Antibody substitutions against the ribonuclease P protein component

The surface this antibody Fv covers is a mixed patch of helix, strand and loop on the ribonuclease P protein component from Rhodospirillales. All structures and effects on binding described here are computed judgments of the interface, not measurements.

Target sequence: MAAAIPRLKRRPEFLRVAGAKRKWVAPGLILQARRHGSGDRRRGGIHEETTSIRVGFTVSRKVGNAVERNRVRRRLRAAVGKVMPVHAKEGHDFVIIGRNATLRRPFAVLMKDLETALKRLHAYIELKQQ

Starting antibody: VH: DVQLQESGPGLVKPSQSLSLTCSVTGYSITKRDKWNWIRQFPGNKLEWMGYIHVLGLTSYNPSLKNRVSITRDTSKNQFFLKLNSVTAEDTARYYCTRGGLGFEYWGQGTLVTVSA VL: DIVMTQSQKFMSTSVGDRVSITCKASQNVDDYLAWYQQKPGQSPKLLIYSASNRRTGVPDRFTGSGSGTDFTLTINNMKSEDLADYFCQQDEYTPYTFGAGTKLELK

A model of the two together, with the target as the first chain:
């Protein structure tokens, strides 16, 4: 597992990301994004977790049975762990939504879907090895 | 409580390499964020030099024309700056910093003079 | 590189005044904008990140505003301890870049 990424855990957090209405539908996943900031000042200051990225995962029952959903969740977590620490813009919450195709899509292509989604949502950074 | 402290030689001859160490206490350099070097010239101009990411990847200011490298020793919780082929224009106060959005924590800075 | 312009190099002010320091980016940086205070002999101190969010411990008389290319740091009820250099900085794109600074002086 690459670096640990803080997780969205509570339903209101997922609803706030959906409510920002920034999403991209890729063949292997759907990515939603929400920029932190003005919407997060209900209690004043910003905690360390809100100045970095956080991710949540959603896999609906329409994707498959429990075994299939668990496999989709594992594949999405693996792709996120490789792509997001390197390429996701700071100051965002993301929700990654599983699709039927997530189950069987080649892993390298799944990672490419995630990179493309970040670019389409203007949340992509280019970090070059030097 | 996070603290950063720069150390290294204060005088470097032209054409040689400048090497600095940032020692970090109160927080692991492998936990989060980007670990940066920033310098401040006479006249107060600030220049971001680069960072090493928590995963060990780096990003450098192109203005330094590949003269810069940033590395780390995670067992000592330290990260390092090397700047090659220095000239008098590299005379500055060098800071190490930690930041996700904005640079939240700064060392005290160390003055490096490049002089024959 | 994104050029950050602080058009006022010096500003004269008095205790109690409302002071506004401006910063302009050469291209859109959304709200990826920070403000720093620096006093003589000290390291820069982060005041504002993400254009308008105060860092914990920064007095509420400091407010940041703006988005895109035009940003303002406002100090309400100026105090003598607020005399310092103020820098803006964008962190949307590498290389991260700073403004040249604005020095606040007492009349």

HC and LC mark the antibody's heavy and light chains, and residues without either prefix belong to the target. Numbering runs sequentially along each chain. Every trial modifies the parent sequence, meaning the best design so far, and is compared with it. The starting antibody has no reliably modelled position on the target.

1. What does LC Y32W do in CDR-L1? Predicted affinity is lower. Tryptophan enlarges the ring and gives up the tyrosine hydroxyl, but neither version docks convincingly, so no particular contact can be blamed. LC Y32 stays.

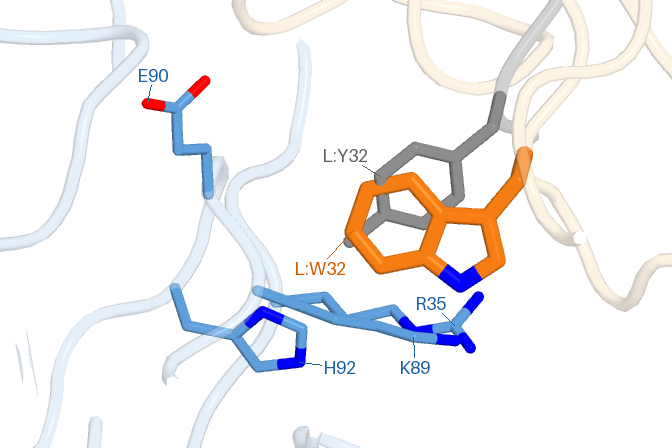
LC Y32W is shown with R35, K89, E90 and H92; in the close-ups, old side chains are gray, new ones orange and target residues blue. These views use one predicted model apiece and draw its polar contacts as dashes; the text counts only contacts that most of the models share.

2. How do HC Y27M, T58F, G100S and L101M, spread over all three heavy-chain CDRs, fare together? They lower predicted affinity and are dropped. The antibody's placement is uncertain before and after, and the four effects cannot be separated.

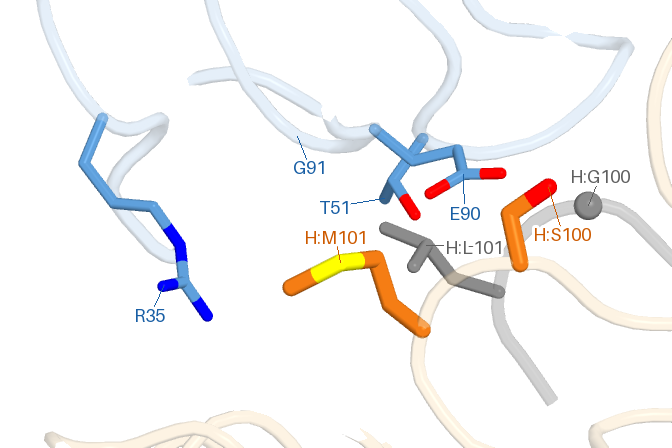
HC L101M and G100S are drawn with R35, T51, E90 and G91.

3. What follows from HC L57W in CDR-H2? Again, predicted affinity is lower. A broad aromatic ring replaces a branched aliphatic side chain, with no dependable contacts to explain the result. The starting sequence remains the parent.

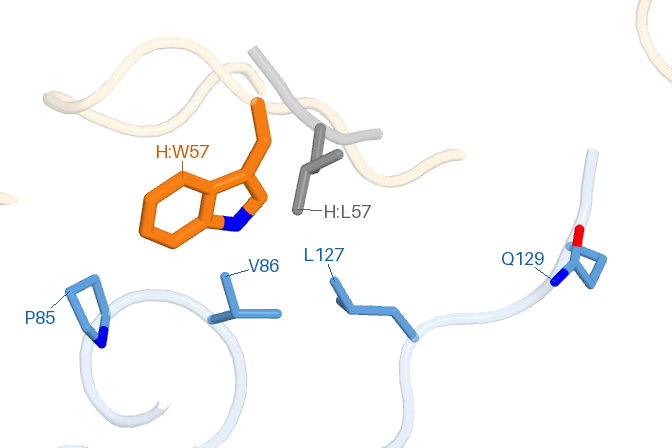
HC L57W appears beside P85, V86, L127 and Q129.

4. What happens with HC G100L in CDR-H3? Predicted affinity is higher, and this becomes the parent sequence. The antibody now settles into a defined position, with the leucine against T51, S52 and E90. Glycine has no side chain to offer, so the added packing may help establish this arrangement.

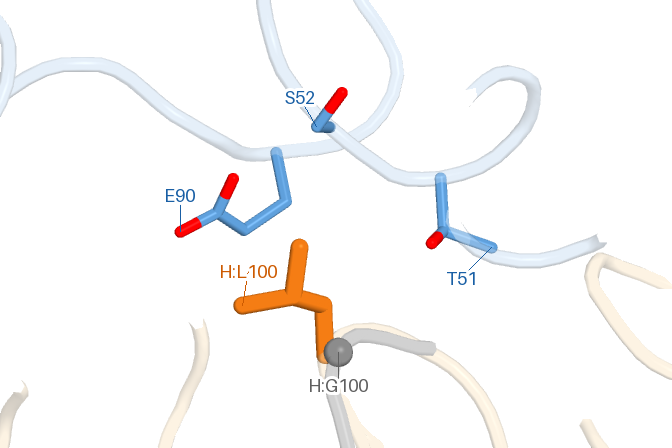
HC G100L is shown with T51, S52 and E90.

5. What is the combined effect of HC L57I and G102R with LC D31N and S50R? Predicted affinity is far lower, and the set is rejected. In the parent, HC L57 rests on L127 and Q129, HC G102 grazes H47, and R35 forms a salt bridge with LC D31 and a hydrogen bond with LC S50 of CDR-L2. The variant cannot be placed reliably. Removing an acid and adding an arginine near R35 could cause repulsion, though no substitution is isolated.

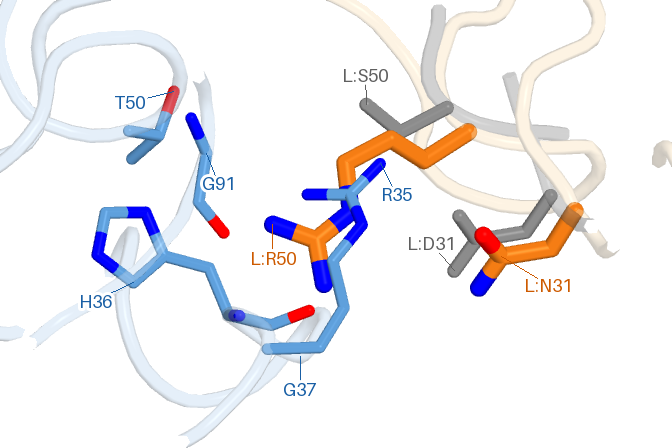
LC S50R and D31N, overlaid on the parent's pose, are drawn with R35, H36, G37, T50 and G91.

6. How does HC Y27D in CDR-H1 compare? Its predicted affinity is much lower, so the tyrosine is kept. HC Y27 packs against E48 and hydrogen-bonds to it, whereas the variant has no clear docking. Aspartate probably suits this spot poorly because it is short and shares the charge of E48.

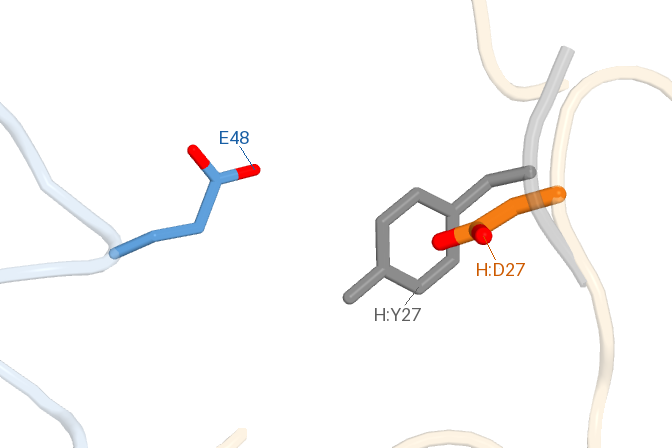
HC Y27D appears with E48.

7. What comes of LC D30Y in CDR-L1? Predicted affinity falls sharply, and the parent stands. The aspartate only brushes K89, yet with tyrosine the docking becomes uncertain. Lost attraction to the lysine may contribute, but so faint a contact hardly explains the size of the drop.

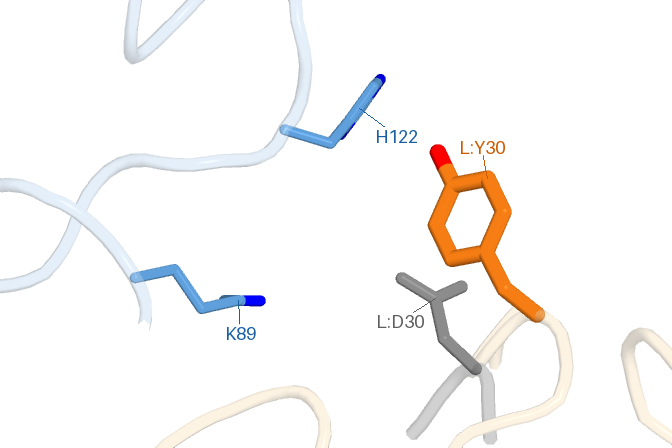
LC D30Y is shown with K89 and H122.

8. Where does HC L55K in CDR-H2 leave the design? Predicted affinity is far lower, so leucine is retained. It lies in light contact with M1, P85 and V86, and the lysine variant has no settled position. These neighbours are nonpolar, which suggests that a charge is poorly accommodated among them.

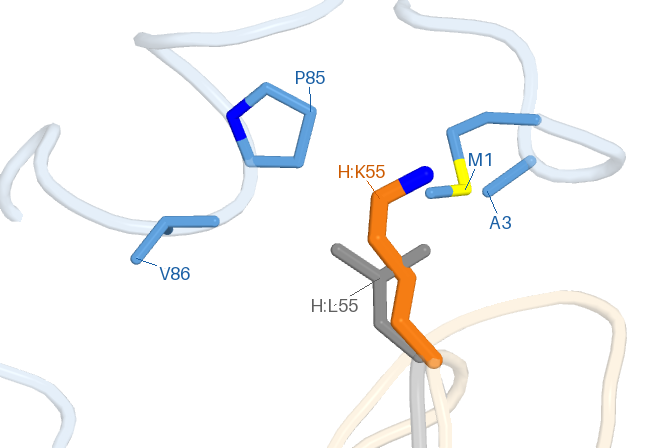
HC L55K, overlaid on the parent's pose, is drawn with M1, A3, P85 and V86.

9. What about HC Y60N, also in CDR-H2? Predicted affinity is essentially unchanged, and the parent is kept. Tyrosine lies against Q130, while the smaller asparagine makes no lasting target contact. Packing on the target's last residue apparently contributes little.

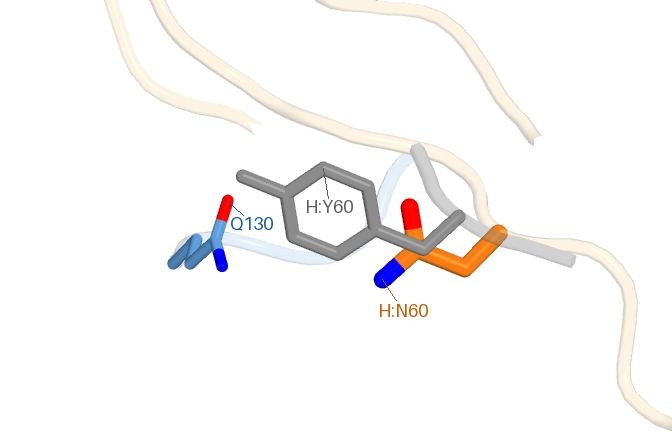
HC Y60N appears with Q130.

10. How does the interface respond to HC H53F in CDR-H2? Predicted affinity is far higher, giving a new parent sequence. Histidine hydrogen-bonds to the P85 backbone and packs against L127. Phenylalanine gives up that bond but meets both V86 and L127, nonpolar side chains that likely favor its hydrophobic ring. Meanwhile, HC R32 of CDR-H1 leaves its salt bridge with E48, takes up hydrogen bonding to the P85 backbone and rests against I53 and P85. LC E92 loses its packing on K89.

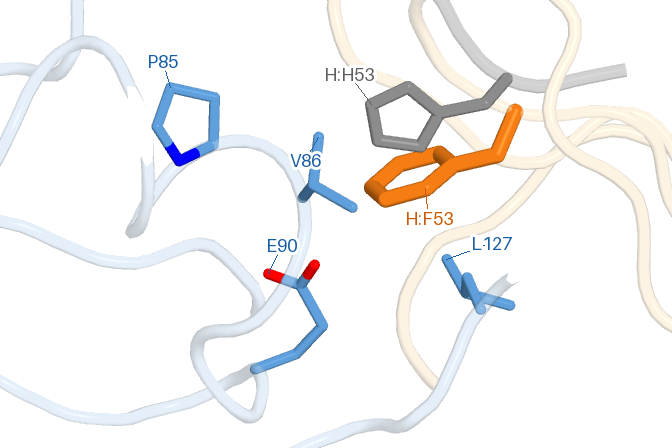
HC H53F is shown with P85, V86, E90 and L127.

11. What results from HC G102M and E104Q plus LC Y32S and Y49R? The set has much lower predicted affinity and is discarded. In the parent, HC G102 skims H47, while HC E104 packs and hydrogen-bonds there. LC Y32 lies against R35 and K89 and hydrogen-bonds to R35, H92 and the E90 backbone. LC Y49, in the framework, contacts H47, T50 and T51, with a hydrogen bond to T50. The variant lacks a dependable placement. Losing two well-connected tyrosines is a plausible cause, though the blame cannot be divided.

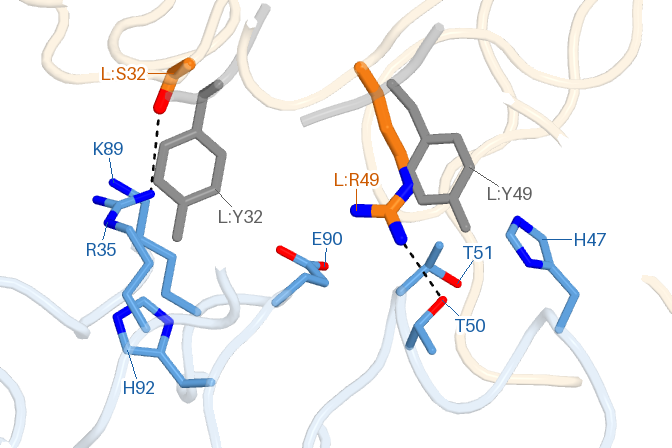
LC Y49R and Y32S are drawn with R35, H47, T50, T51, K89, E90 and H92.

12. How do HC L100G and E104S perform alongside LC D30Y and E92D? Predicted affinity is higher, and all four enter the parent sequence. The antibody shifts on the target. HC G100 retains only a faint touch on E90, and HC S104 lets go of H47. LC Y30 packs against H122, where aspartate had no stable partner. In CDR-L3, the shorter LC D92 preserves the K89 salt bridge and adds a backbone hydrogen bond to K89, plus packing and a hydrogen bond with H122. HC R32 gains bonds to the M84 and A88 backbones, and HC K34 replaces it as the salt-bridge partner of E90. HC T58 loses Q130, and HC R98 loses E48. No single substitution earns the credit, but the contrast with trials 4 and 7 suggests that HC 100 and LC 30 depend on their context.

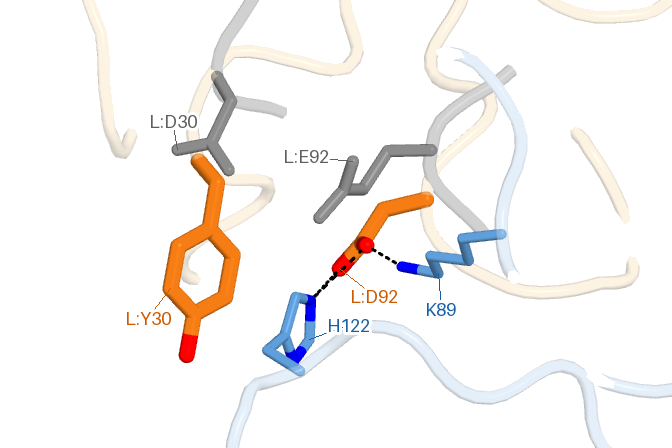
LC E92D and D30Y appear with K89 and H122.

13. What do HC L57A and L101M do with LC Y30D and D92E? They leave predicted affinity far lower, and none is kept. HC A57 still touches L127 but no longer reaches V86 or Q129. HC M101 adds G91 to the leucine's contact with E90. LC D30 scarcely meets H122, and LC E92 keeps its polar bonds but stops packing there. Thinner packing at both sites may explain the joint result.

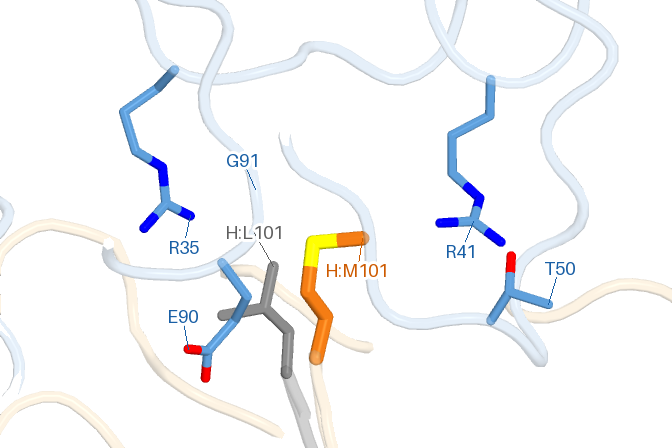
HC L101M is shown with R35, R41, T50, E90 and G91.

14. What is the effect of HC L101F in CDR-H3? Predicted affinity is lower, so leucine stays. The ring contacts T51 and G91 instead of E90. Leucine's fit against E90 may be worth more, although the contacts alone do not settle why.

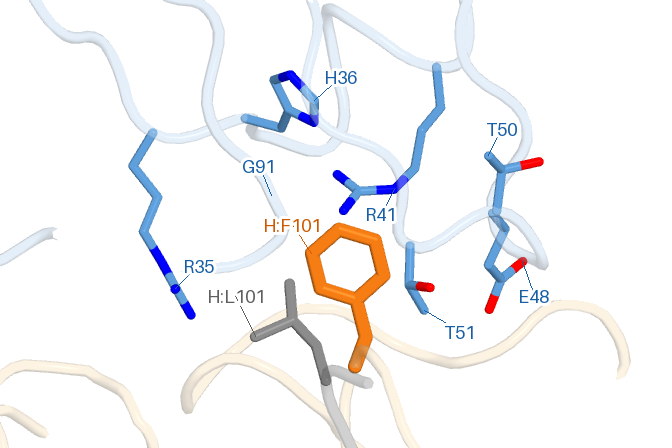
HC L101F is drawn with R35, H36, R41, E48, T50, T51 and G91.

15. How does HC R32M in CDR-H1 turn out? Predicted affinity drops steeply, and arginine is retained. Methionine keeps the packing on P85 and adds I53, but cannot reproduce the hydrogen bonds to the M84, P85 and A88 backbones. The antibody shifts, and HC F53 and V54 lose V86. New packing by HC K34 on E90, HC V54 on P85 and LC Y93 on K89 does not compensate. Arginine's hydrogen-bond donors appear to anchor this region.

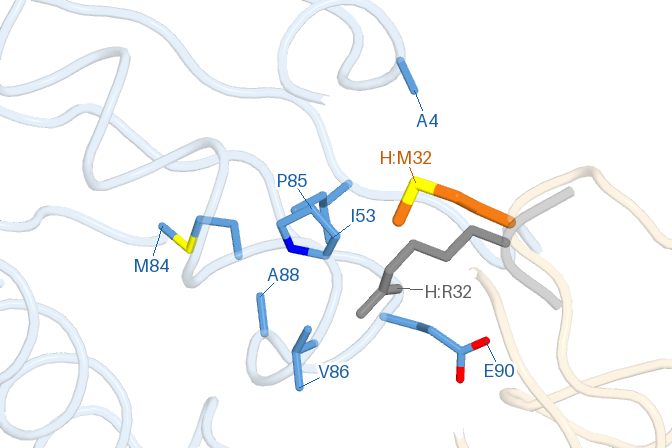
HC R32M appears with A4, I53, M84, P85, V86, A88 and E90.

16. What does LC D31E change in CDR-L1? It lowers predicted affinity, and the parent is kept. Glutamate maintains the R35 salt bridge and adds packing there, but LC S50 loses its hydrogen bond to R35. The longer acid may disturb the arrangement around that arginine.

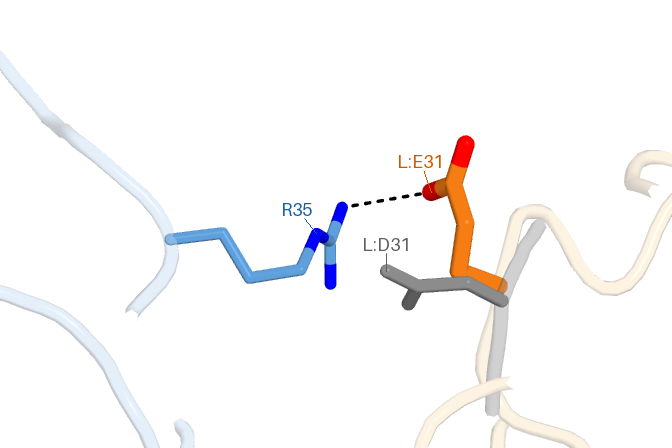
LC D31E is shown with R35.

The best design overall comes from trial 12. It carries HC H53F and E104S with LC D30Y and E92D, and its predicted affinity is far higher than that of the starting antibody.

Final antibody: VH: DVQLQESGPGLVKPSQSLSLTCSVTGYSITKRDKWNWIRQFPGNKLEWMGYIFVLGLTSYNPSLKNRVSITRDTSKNQFFLKLNSVTAEDTARYYCTRGGLGFSYWGQGTLVTVSA VL: DIVMTQSQKFMSTSVGDRVSITCKASQNVYDYLAWYQQKPGQSPKLLIYSASNRRTGVPDRFTGSGSGTDFTLTINNMKSEDLADYFCQQDDYTPYTFGAGTKLELK

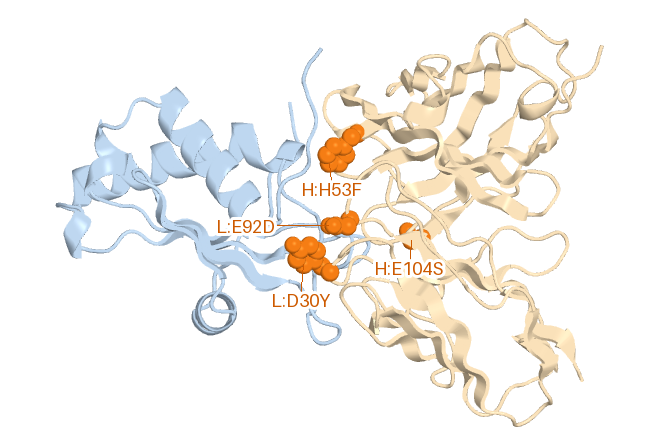
The whole final complex is shown with the target pale blue, the antibody pale orange and side chains that differ from the start as orange spheres.

The predictions favor hydrophobic CDR-H2 side chains over the target's nonpolar patch. HC F53 covers V86, I125 and L127, supported by HC Y51, V54 and L57, while HC L55 meets M1. Next to them, arginine at HC 32 donates hydrogen bonds to the M84, P85 and A88 backbones, and E90 takes a lysine at HC 34 and a leucine at HC 101.

On the light chain, the predictions favor short acids facing the target's basic residues: LC D31 at R35, assisted by LC Y32 and S50, and LC D92 at K89. LC D92 and Y30 also pack against H122, though that tyrosine is favored only in combination with other substitutions.

The modelling argues against a positive charge at HC 55, a nonpolar replacement for HC R32, an aromatic ring at HC 101, a longer acid at LC 31 and, at least in the earlier pose, an acid at HC 27 facing E48.